# Mutating an antibody Fv against a RimM PRC barrel domain

The target is ribosome maturation factor RimM PRC barrel domain-containing protein, from unclassified Lachnospiraceae.

Target sequence: MIGMHVFTEDGTEFGTLRDVLETGANDVYIIDTTDGKEVLVPAIKQCILNVDIEEQKMTIHLLEGLV

Starting antibody Fv, numbered sequentially along each chain: VH: EVQLVESGGGLVRPGRSLRLSCTVSGFDFSQLSISWVRQAPGKGLEWISFIRRKLNGGTKEYAASVKGRFTISRDDSKNIAYLQMNSLKTEDTAVYYCTRQLSATFYGRNIYFIDVWGQGTTVTVSS VL: DIQMTQSPSSLSASVGDRVTITCRTSQDLSNSLAWYQQKPGKAPKLLIFDAFILLTGVPSRFSGSGSGTVFTLTISSLQPEDFAAYYCQQIAELPLTFGQGTRLEIK

The two are predicted to dock like this:
């Protein structure tokens, strides 16, 4: 999963998955954005819409306030 | 798994210098931002310095207690971060921890938390 | 700089007790606070970040609560291995600052 390309649901490239912070509940994904920032996204169904292992591609929904 | 190993601690007289090293393994060092946290004997924790990864400009931050005397640096080709400590004072006596510090946003807020700690190296400044 | 004040500074308790440690901040942090455990002779260990989020491997008897300027770390049933120092840290802005620590001792 690390190194996976991350897209918003409209198909716009958001960044690359750099690391996963494991927690007692939902994990937290650490994403390097295309503009050089770091964003944490909770691994919940409202945020993680699809993960394609073969294409190494993740589709996310950016909840209000996540960016 | 990220591993951080500090070295270079020892006994030194006031006014002298010492350089600490933090050797990093188990992760791509170029992706890490590194901080130093110290703990004086029997005392609490003090964050003292931070260097961002080069992708974020490699910028450096210092606590007021060490600014002007300490310099943080990194050599990505060797996977080492350094803390150069000049003009040492007895109050600099502490265990020095190398840490991985994240610098990110979460729910729209900036957060700067430390998730990985080395085991520390002891610096004693005594006459 | 954001100032952090922990209470109590030290605490003696028995196995099975419910223990609370409070951290007060000089500024509204929203949820930007972390808790660390440090056992004697060891490096600190991150327990909780963003006020509430427990790291994997942290026992479920640990919990964090609070927001804004007052935060609490709770151990619901104290175990012998919980004898340690506990530190809060604001994670909202540089320079990062810690509370002065709480030493938890077993009676």
């Amino acid at each position: 999963m690390i190194g996976m390309h991350v897209f918003t649901e409209d198909g716009t490239e958001f960044g690359t998955l750099r690391d996963v912070l494991e927690t007692g509940a939902n994990d937290v994904y650490i994403i390097d954005t295309t503009d050089g920032k770091e964003v944490l996204v909770p691994a919940i169904k409202q945020c993680i819409l699809n993960v394609d292992i073969e294409e190494q591609k993740m589709t996310i929904h950016l909840l209000e306030g996540l960016v | 798994e990220v591993q951080l190993v500090e070295s270079g601690g020892g006994l030194v007289r006031p006014g002298r210098s010492l350089r600490l090293s933090c050797t990093v393994s188990g992760f791509d060092f170029s992706q890490l931002s590194i901080s130093w946290v110290r703990q004086a004997p029997g005392k609490g924790l003090e964050w003292i310095s931070f260097i961002r990864r080069k992708l974020n400009g490699g910028t450096k931050e210092y606590a007021a207690s060490v600014k002007g005397r300490f310099t943080i640096s990194r050599d990505d080709s060797k996977n080492i971060a350094y803390l150069q400590m000049n003009s040492l004072k007895t109050e600099d006596t502490a265990v020095y921890y190398c840490t991985r510090q994240l610098s990110a946003t979460f729910y729209g807020r900036n957060i700067y938390f430390i998730d990985v700690w080395g085991q520390g190296t002891t610096v004693t400044v005594s006459s | 700089d954001i100032q952090m004040t922990q209470s109590p500074s030290s605490l003696s308790a028995s196995v099975g007790d419910r223990v609370t440690i409070t951290c007060r901040t000089s500024q509204d942090l929203s949820n930007s606070l972390a808790w660390y455990q440090q056992k004697p002779g060891k490096a600190p260990k991150l327990l909780i970040f963003d006020a509430f989020i427990l790291l994997t491997g942290v026992p479920s008897r640990f919990s964090g609560s609070g927001s804004g300027t007052v935060f609490t770390l709770t151990i619901s049933s104290l175990q012998p291995e919980d004898f340690a120092a506990y530190y809060c840290q604001q994670i909202a802005e540089l320079p990062l600052t810690f509370g002065q620590g709480t030493r938890l001792e077993i009676k």

Every structure and effect on binding here comes from computational prediction rather than laboratory measurement.

## Step 1: heavy p.Arg53Phe/p.Phe106Val

Heavy Arg53, in CDR-H2, forms a salt bridge with target Asp32 and lies against Glu38, near the like-charged Arg18. Heavy Phe106, in CDR-H3, rests on target Val28 and Leu40. Does this variant weaken or strengthen the predicted association?

It weakens it greatly, and no reliable binding position emerges. Losing both a charge pair and a large hydrophobic surface may be too much. The starting design remains the current lead.

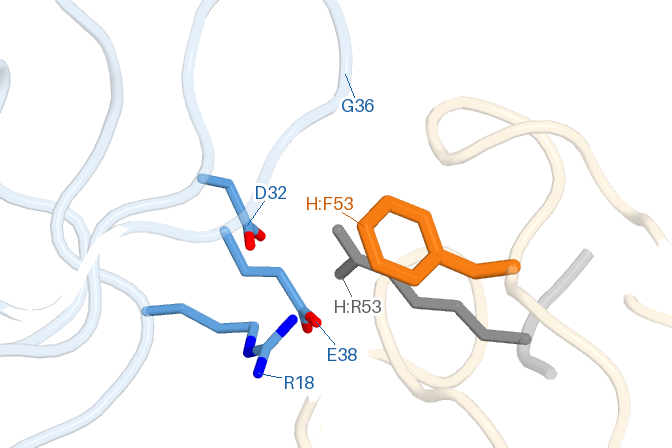
Heavy p.Arg53Phe near target Arg18, Asp32, Gly36 and Glu38, with the old side chain gray, the new one orange and the target blue. Only one of the repeated predictions is pictured each time, with dashes for its possible hydrogen bonds; the text follows the consensus of the predictions, so the two can differ.

## Step 2: light p.Phe49Val/p.Leu55Phe

Light Phe49, in the framework, leans on target Leu21, while light Leu55, in CDR-L2, grazes target residues 22–24. Is this pair likely to make the binder stickier?

No, likely less sticky, so it is dropped. The modelled placement is too uncertain to read contacts from, though valine might leave target Leu21 poorly covered.

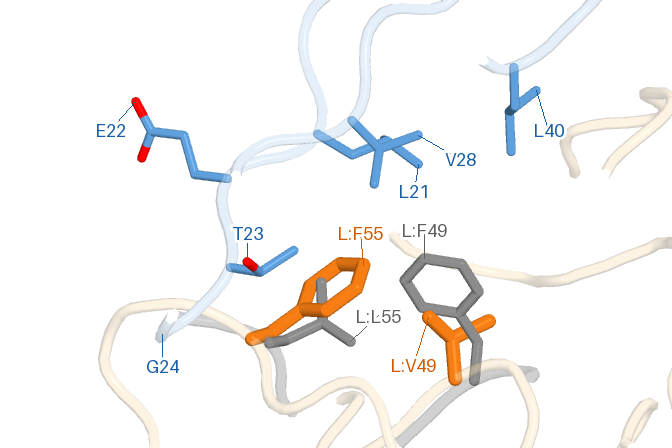
Light p.Phe49Val/p.Leu55Phe near target Leu21, Glu22, Thr23 and Gly24.

## Step 3: heavy p.Gln31Leu / light p.Leu55Ile

Heavy Gln31, in CDR-H1, lies against target Arg18 and hydrogen-bonds to it through its own backbone. Light Leu55 only skims the target. What's the verdict?

Neutral: predicted binding is about the same, and neither mutation is kept. Heavy Leu31 preserves both contacts, as a backbone bond needs no particular side chain. Light Ile55 reaches target Leu21, without evident benefit.

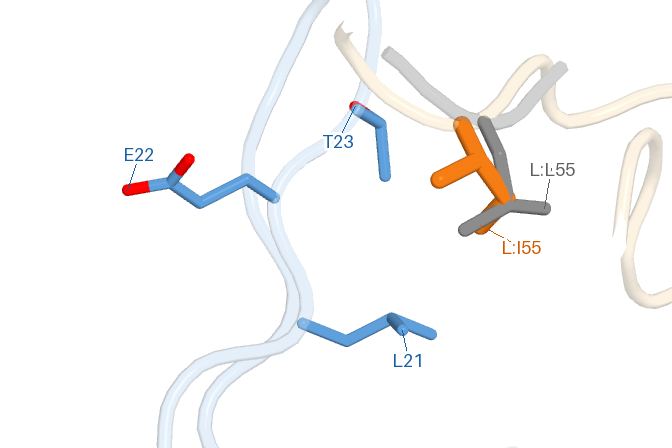
Light p.Leu55Ile beside target Leu21, Glu22 and Thr23.

## Step 4: heavy p.Gln31Leu/p.Ser103Asn

Heavy Gln31 again starts against target Arg18, and heavy Ser103, in CDR-H3, just brushes target Glu38. Does this pairing weaken or strengthen the modelled association?

It strengthens it and becomes the current lead. Both positions keep their contacts, while heavy Phe27 meets target Arg18 and heavy Leu55 meets target Gly36. The Phe27 contact also appeared in step 3, so the contacts offer no clear explanation.

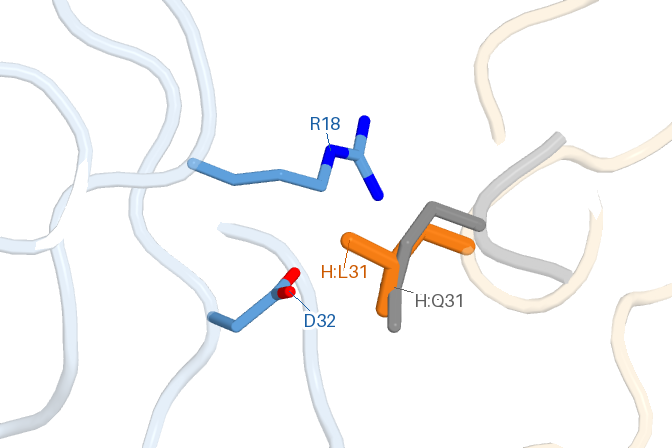
Heavy p.Gln31Leu near target Arg18 and Asp32.

## Step 5: heavy p.Leu32Tyr/p.Ala104Val/p.Tyr107Phe

Heavy Leu32 has no lasting target contact. Heavy Ala104 touches target Glu38, and heavy Tyr107 sits on target Pro42 and Leu66. Is the trio likely to make the binder stickier?

Yes, likely stickier, and all three carry forward. Heavy Tyr32 lies against target Arg18 and hydrogen-bonds to Asp19. Heavy Val104 additionally reaches target Leu40, and heavy Phe107 retains tyrosine's partners. Together these apparently outweigh several losses, including heavy Arg100's salt bridge to target Asp19.

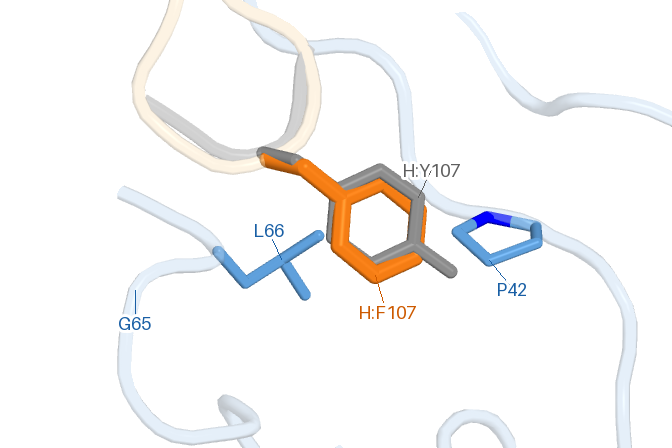
Heavy p.Tyr107Phe beside target Pro42, Gly65 and Leu66.

## Step 6: light p.Ile53Gly/p.Thr56Asp

In CDR-L2, light Ile53 rests on target Thr23. Light Thr56 nestles against target Glu22 and Thr23, hydrogen-bonding to both backbones. How does the prediction judge this pair?

Very unfavourably, with much weaker binding and no dependable pose, so the current lead stands. Glycine removes a packing side chain, and aspartate may be repelled by target Glu22.

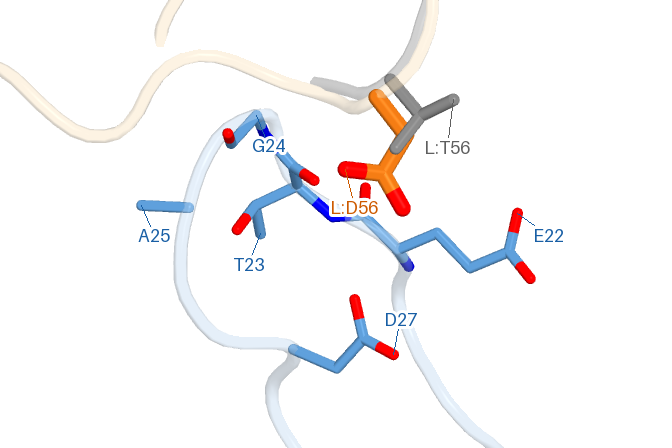
Light p.Thr56Asp, overlaid on the earlier design's pose, near target Glu22, Thr23, Gly24 and Asp27.

## Step 7: heavy p.Phe106Met/p.Phe107Tyr

Heavy Phe106 covers target Leu40, and heavy Phe107 covers target Pro42 and Leu66. Does this variant weaken or strengthen the computed association?

It weakens it and is set aside. Both replacements keep the same partners, so any reason is tentative. This greasy patch may prefer rigid, nonpolar rings to a flexible chain or an added hydroxyl.

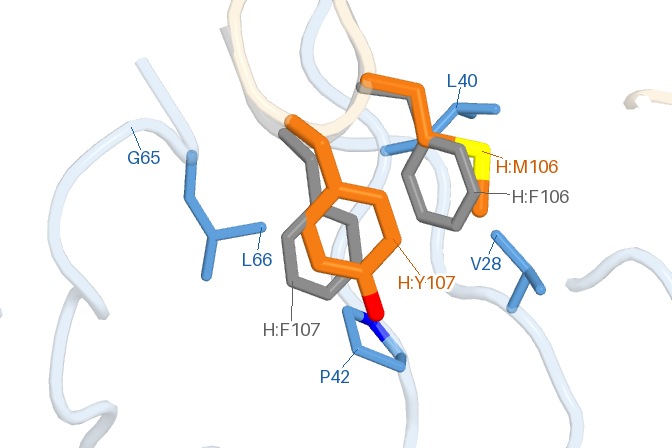
Heavy p.Phe106Met/p.Phe107Tyr near target Leu40, Pro42 and Leu66.

## Step 8: heavy p.Leu55Arg/p.Thr105Ile

Heavy Leu55, in CDR-H2, now only grazes target Gly36. Heavy Thr105 pairs its backbone with those of target Glu38 and Leu40. Are these mutations likely to make the binder stickier?

Yes, likely stickier, giving a new current lead. Heavy Arg55 lies on target Gly36 and hydrogen-bonds to the backbones of Thr33 and Thr34. Heavy Ile105 keeps the pairing and adds packing against target Lys37 and Val67. Arginine's reach and isoleucine's nonpolar bulk may both help, and heavy Arg100 regains its salt bridge.

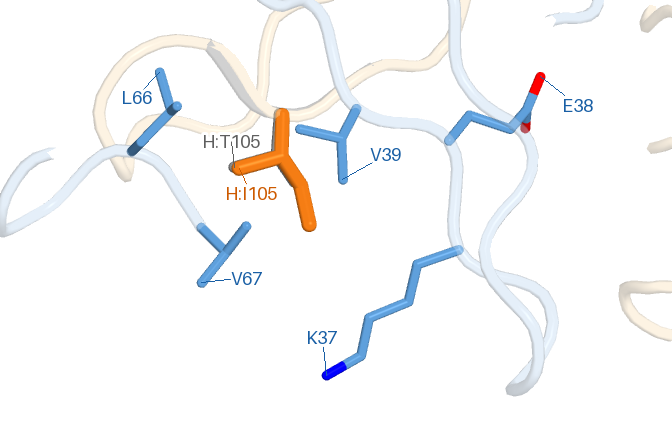
Heavy p.Thr105Ile among target Lys37, Glu38, Val39 and Val67.

## Step 9: heavy p.Leu102Arg/p.Asn103Thr/p.Ile111Thr

Within CDR-H3, heavy Leu102 sits on target Ile30, while heavy Asn103 and Ile111 skim target Glu38 and Leu40, respectively. What's the verdict here?

Unfavourable: predicted binding is far weaker, and the trio is discarded. Heavy Arg102 stays on target Ile30 and bridges to Asp19, but approaches the positive Arg18. Heavy Thr103 hydrogen-bonds to target Glu38, while heavy Thr111 loses touch and heavy Arg55 sheds contacts. The new polar bonds probably cannot repay a charge placed on a hydrophobic spot beside another arginine.

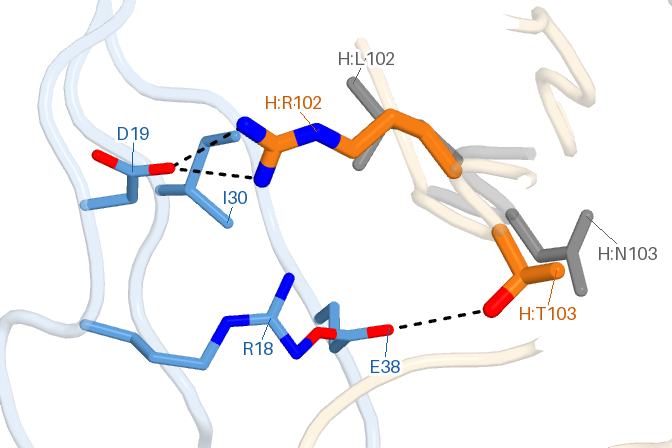
Heavy p.Leu102Arg/p.Asn103Thr near target Arg18, Asp19, Ile30 and Glu38.

## Step 10: heavy p.Arg53Asn/p.Ile105Lys / light p.Leu54Tyr

Heavy Arg53 now bridges to target Asp32 and Glu38, heavy Ile105 packs against target Lys37 and Val67, and light Leu54 bonds backbone to backbone with target Gly24. Is the association expected to weaken or strengthen?

It weakens sharply, leaving the current lead in place. The backbone bonds at heavy 105 and light 54 survive, but heavy Asn53 hardly reaches the target and heavy Lys105 loses target Lys37. Although heavy Arg52 picks up target Glu38, the result echoes step 1, suggesting that this acidic patch needs heavy Arg53.

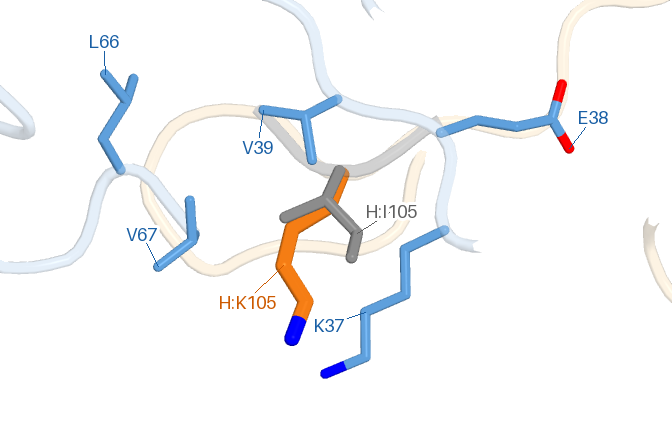
Heavy p.Ile105Lys near target Lys37, Glu38 and Val67.

## Step 11: heavy p.Asn56Gln/p.Phe113Tyr

Heavy Asn56 hydrogen-bonds to the backbone of target Gly36, and heavy Phe113 lies across target Leu21 and Leu40. Are these conservative swaps likely to make the binder stickier?

No, likely less sticky, and neither stays. The longer heavy Gln56 switches to target Glu38, while heavy Tyr113 only brushes the leucines, perhaps because its hydroxyl suits them poorly. Heavy Arg100's salt bridge also disappears.

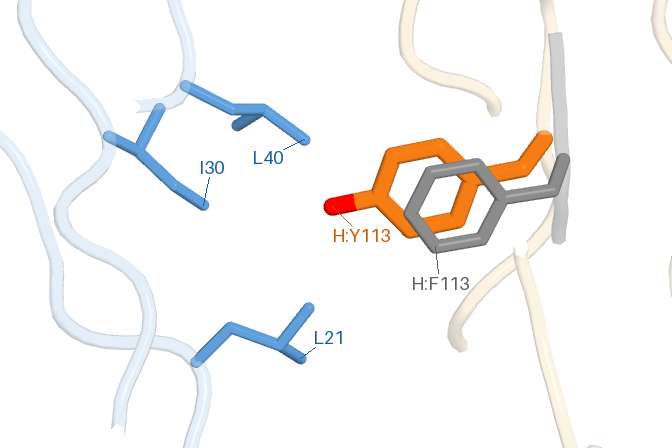
Heavy p.Phe113Tyr near target Leu21, Ile30 and Leu40.

## Step 12: heavy p.Tyr32Ala/p.Val104Ala

Heavy Tyr32 engages target Arg18 and Asp19, and heavy Val104 touches target Glu38 and Leu40. What's the verdict on two alanines?

Unfavourable, with weaker predicted binding, so both are rejected. Heavy Ala32 loses hold of the target. Heavy Ala104 keeps its partners, but heavy residues 105, 106 and 113 each lose one. As step 5 suggested, larger side chains seem to fill these spaces better.

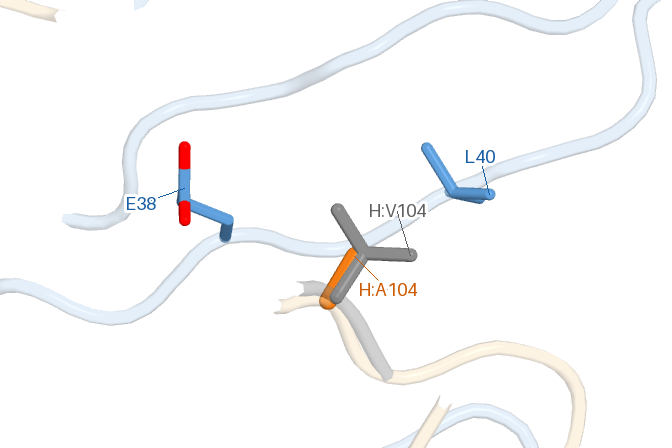
Heavy p.Val104Ala beside target Glu38 and Leu40.

## Step 13: heavy p.Asn103Lys/p.Phe107Leu

Heavy Asn103 grazes target Glu38, while heavy Phe107 spans target Pro42 and Leu66. Does this variant weaken or strengthen the predicted association?

It weakens it, and the current lead holds. Heavy Lys103 forms no salt bridge despite the nearby acid. Heavy Leu107 keeps target Leu66 but misses Pro42, which a broad ring probably covers better.

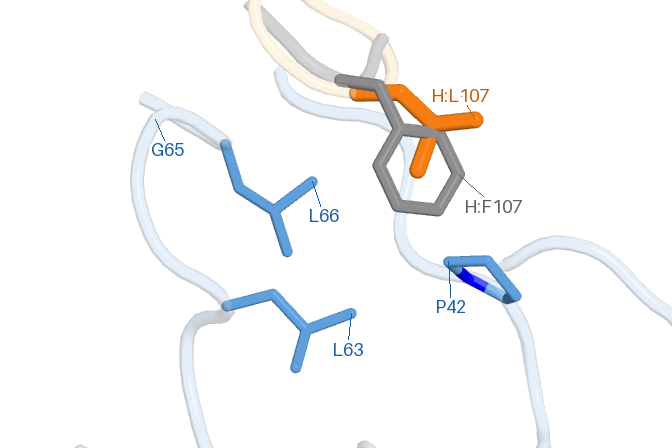
Heavy p.Phe107Leu near target Pro42, Leu63, Gly65 and Leu66.

## Step 14: heavy p.Ser33His / light p.Leu54Ala

Heavy Ser33, in CDR-H1, makes no consistent contact, and light Leu54 holds target Gly24 through backbone alone. Is this pair likely to make the binder stickier?

Yes, likely stickier, and it becomes the current lead. Heavy His33 rests against target Glu38 and hydrogen-bonds to it, while light Ala54 retains the backbone bond. Histidine's longer reach is a plausible cause, though neither mutation is tested alone.

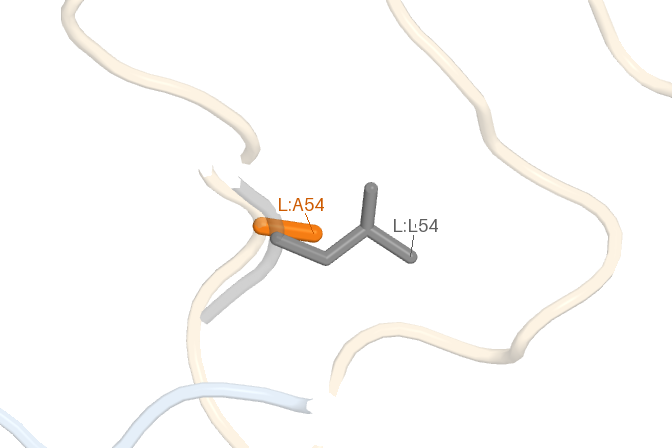
Light p.Leu54Ala, with no target residue close enough to be drawn.

## Step 15: heavy p.Gly108Pro/p.Phe113Leu

Heavy Gly108 hydrogen-bonds backbone to backbone with target Gly65 and Leu66, and heavy Phe113 covers target Leu21 and Leu40. What's the verdict?

Neutral: predicted binding is roughly unchanged, and the pair is not adopted. Heavy Pro108, which lacks a backbone NH, loses the bonds, and heavy Leu113 just skims target Leu21. The contacts do not explain why these losses cost so little.

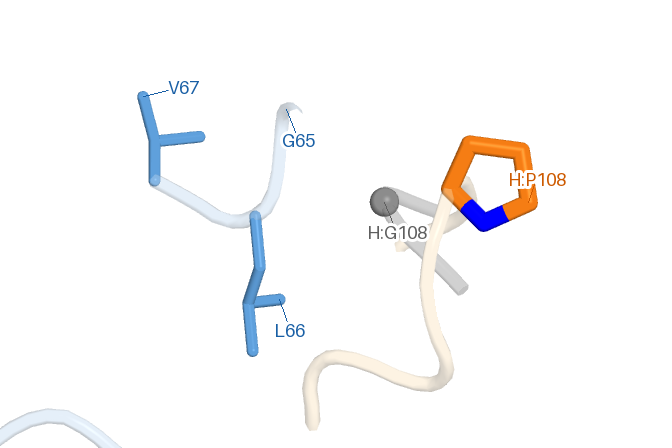
Heavy p.Gly108Pro beside target Gly65, Leu66 and Val67.

## What this target wants from a binder

The best design comes from step 14, with a confidently modelled interface and far better predicted binding than the start. It carries heavy p.Gln31Leu/p.Leu32Tyr/p.Ser33His/p.Leu55Arg/p.Ser103Asn/p.Ala104Val/p.Thr105Ile/p.Tyr107Phe and light p.Leu54Ala.

Final sequence: VH: EVQLVESGGGLVRPGRSLRLSCTVSGFDFSLYHISWVRQAPGKGLEWISFIRRKRNGGTKEYAASVKGRFTISRDDSKNIAYLQMNSLKTEDTAVYYCTRQLNVIFFGRNIYFIDVWGQGTTVTVSS VL: DIQMTQSPSSLSASVGDRVTITCRTSQDLSNSLAWYQQKPGKAPKLLIFDAFIALTGVPSRFSGSGSGTVFTLTISSLQPEDFAAYYCQQIAELPLTFGQGTRLEIK

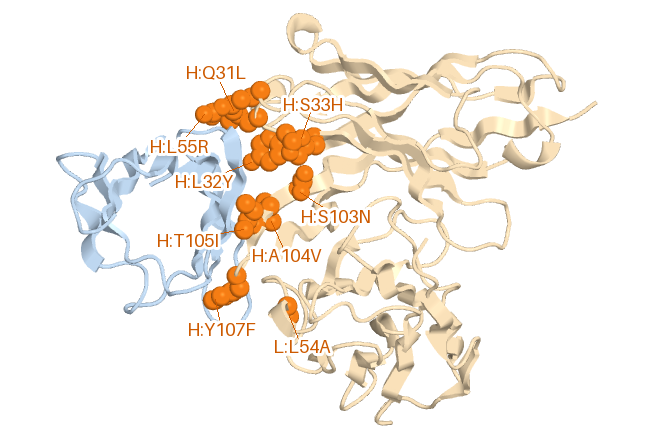
The final complex, with the target pale blue, the binder pale orange and side chains that differ from the start as orange spheres.

Because the mutations come in groups, each position's preference is an inference. The predictions favor a hydrophobic CDR-H3, with heavy Leu102, Val104, Ile105, Phe106 and Phe107 covering target Ile30, Leu40, Pro42, Leu66 and Val67, and residue 105 pairing with the target backbone.

Around that core, they favor long or ring-shaped hydrogen-bond donors: heavy Tyr32 and Arg100 at target Asp19, heavy His33 and Arg53 at target Glu38 and Asp32, and heavy Arg55 along the target backbone at Thr33 and Thr34. Light Phe49, Ile53 and Thr56 hold target residues 21–23. Light 54 works through its backbone and tolerates alanine, while heavy 108 and 113 accept proline and leucine together.

The predictions disfavor variants that remove heavy Arg53, shrink heavy 32, 106 or 107, add charges or hydroxyls to the hydrophobic core, or place an acid beside target Glu22.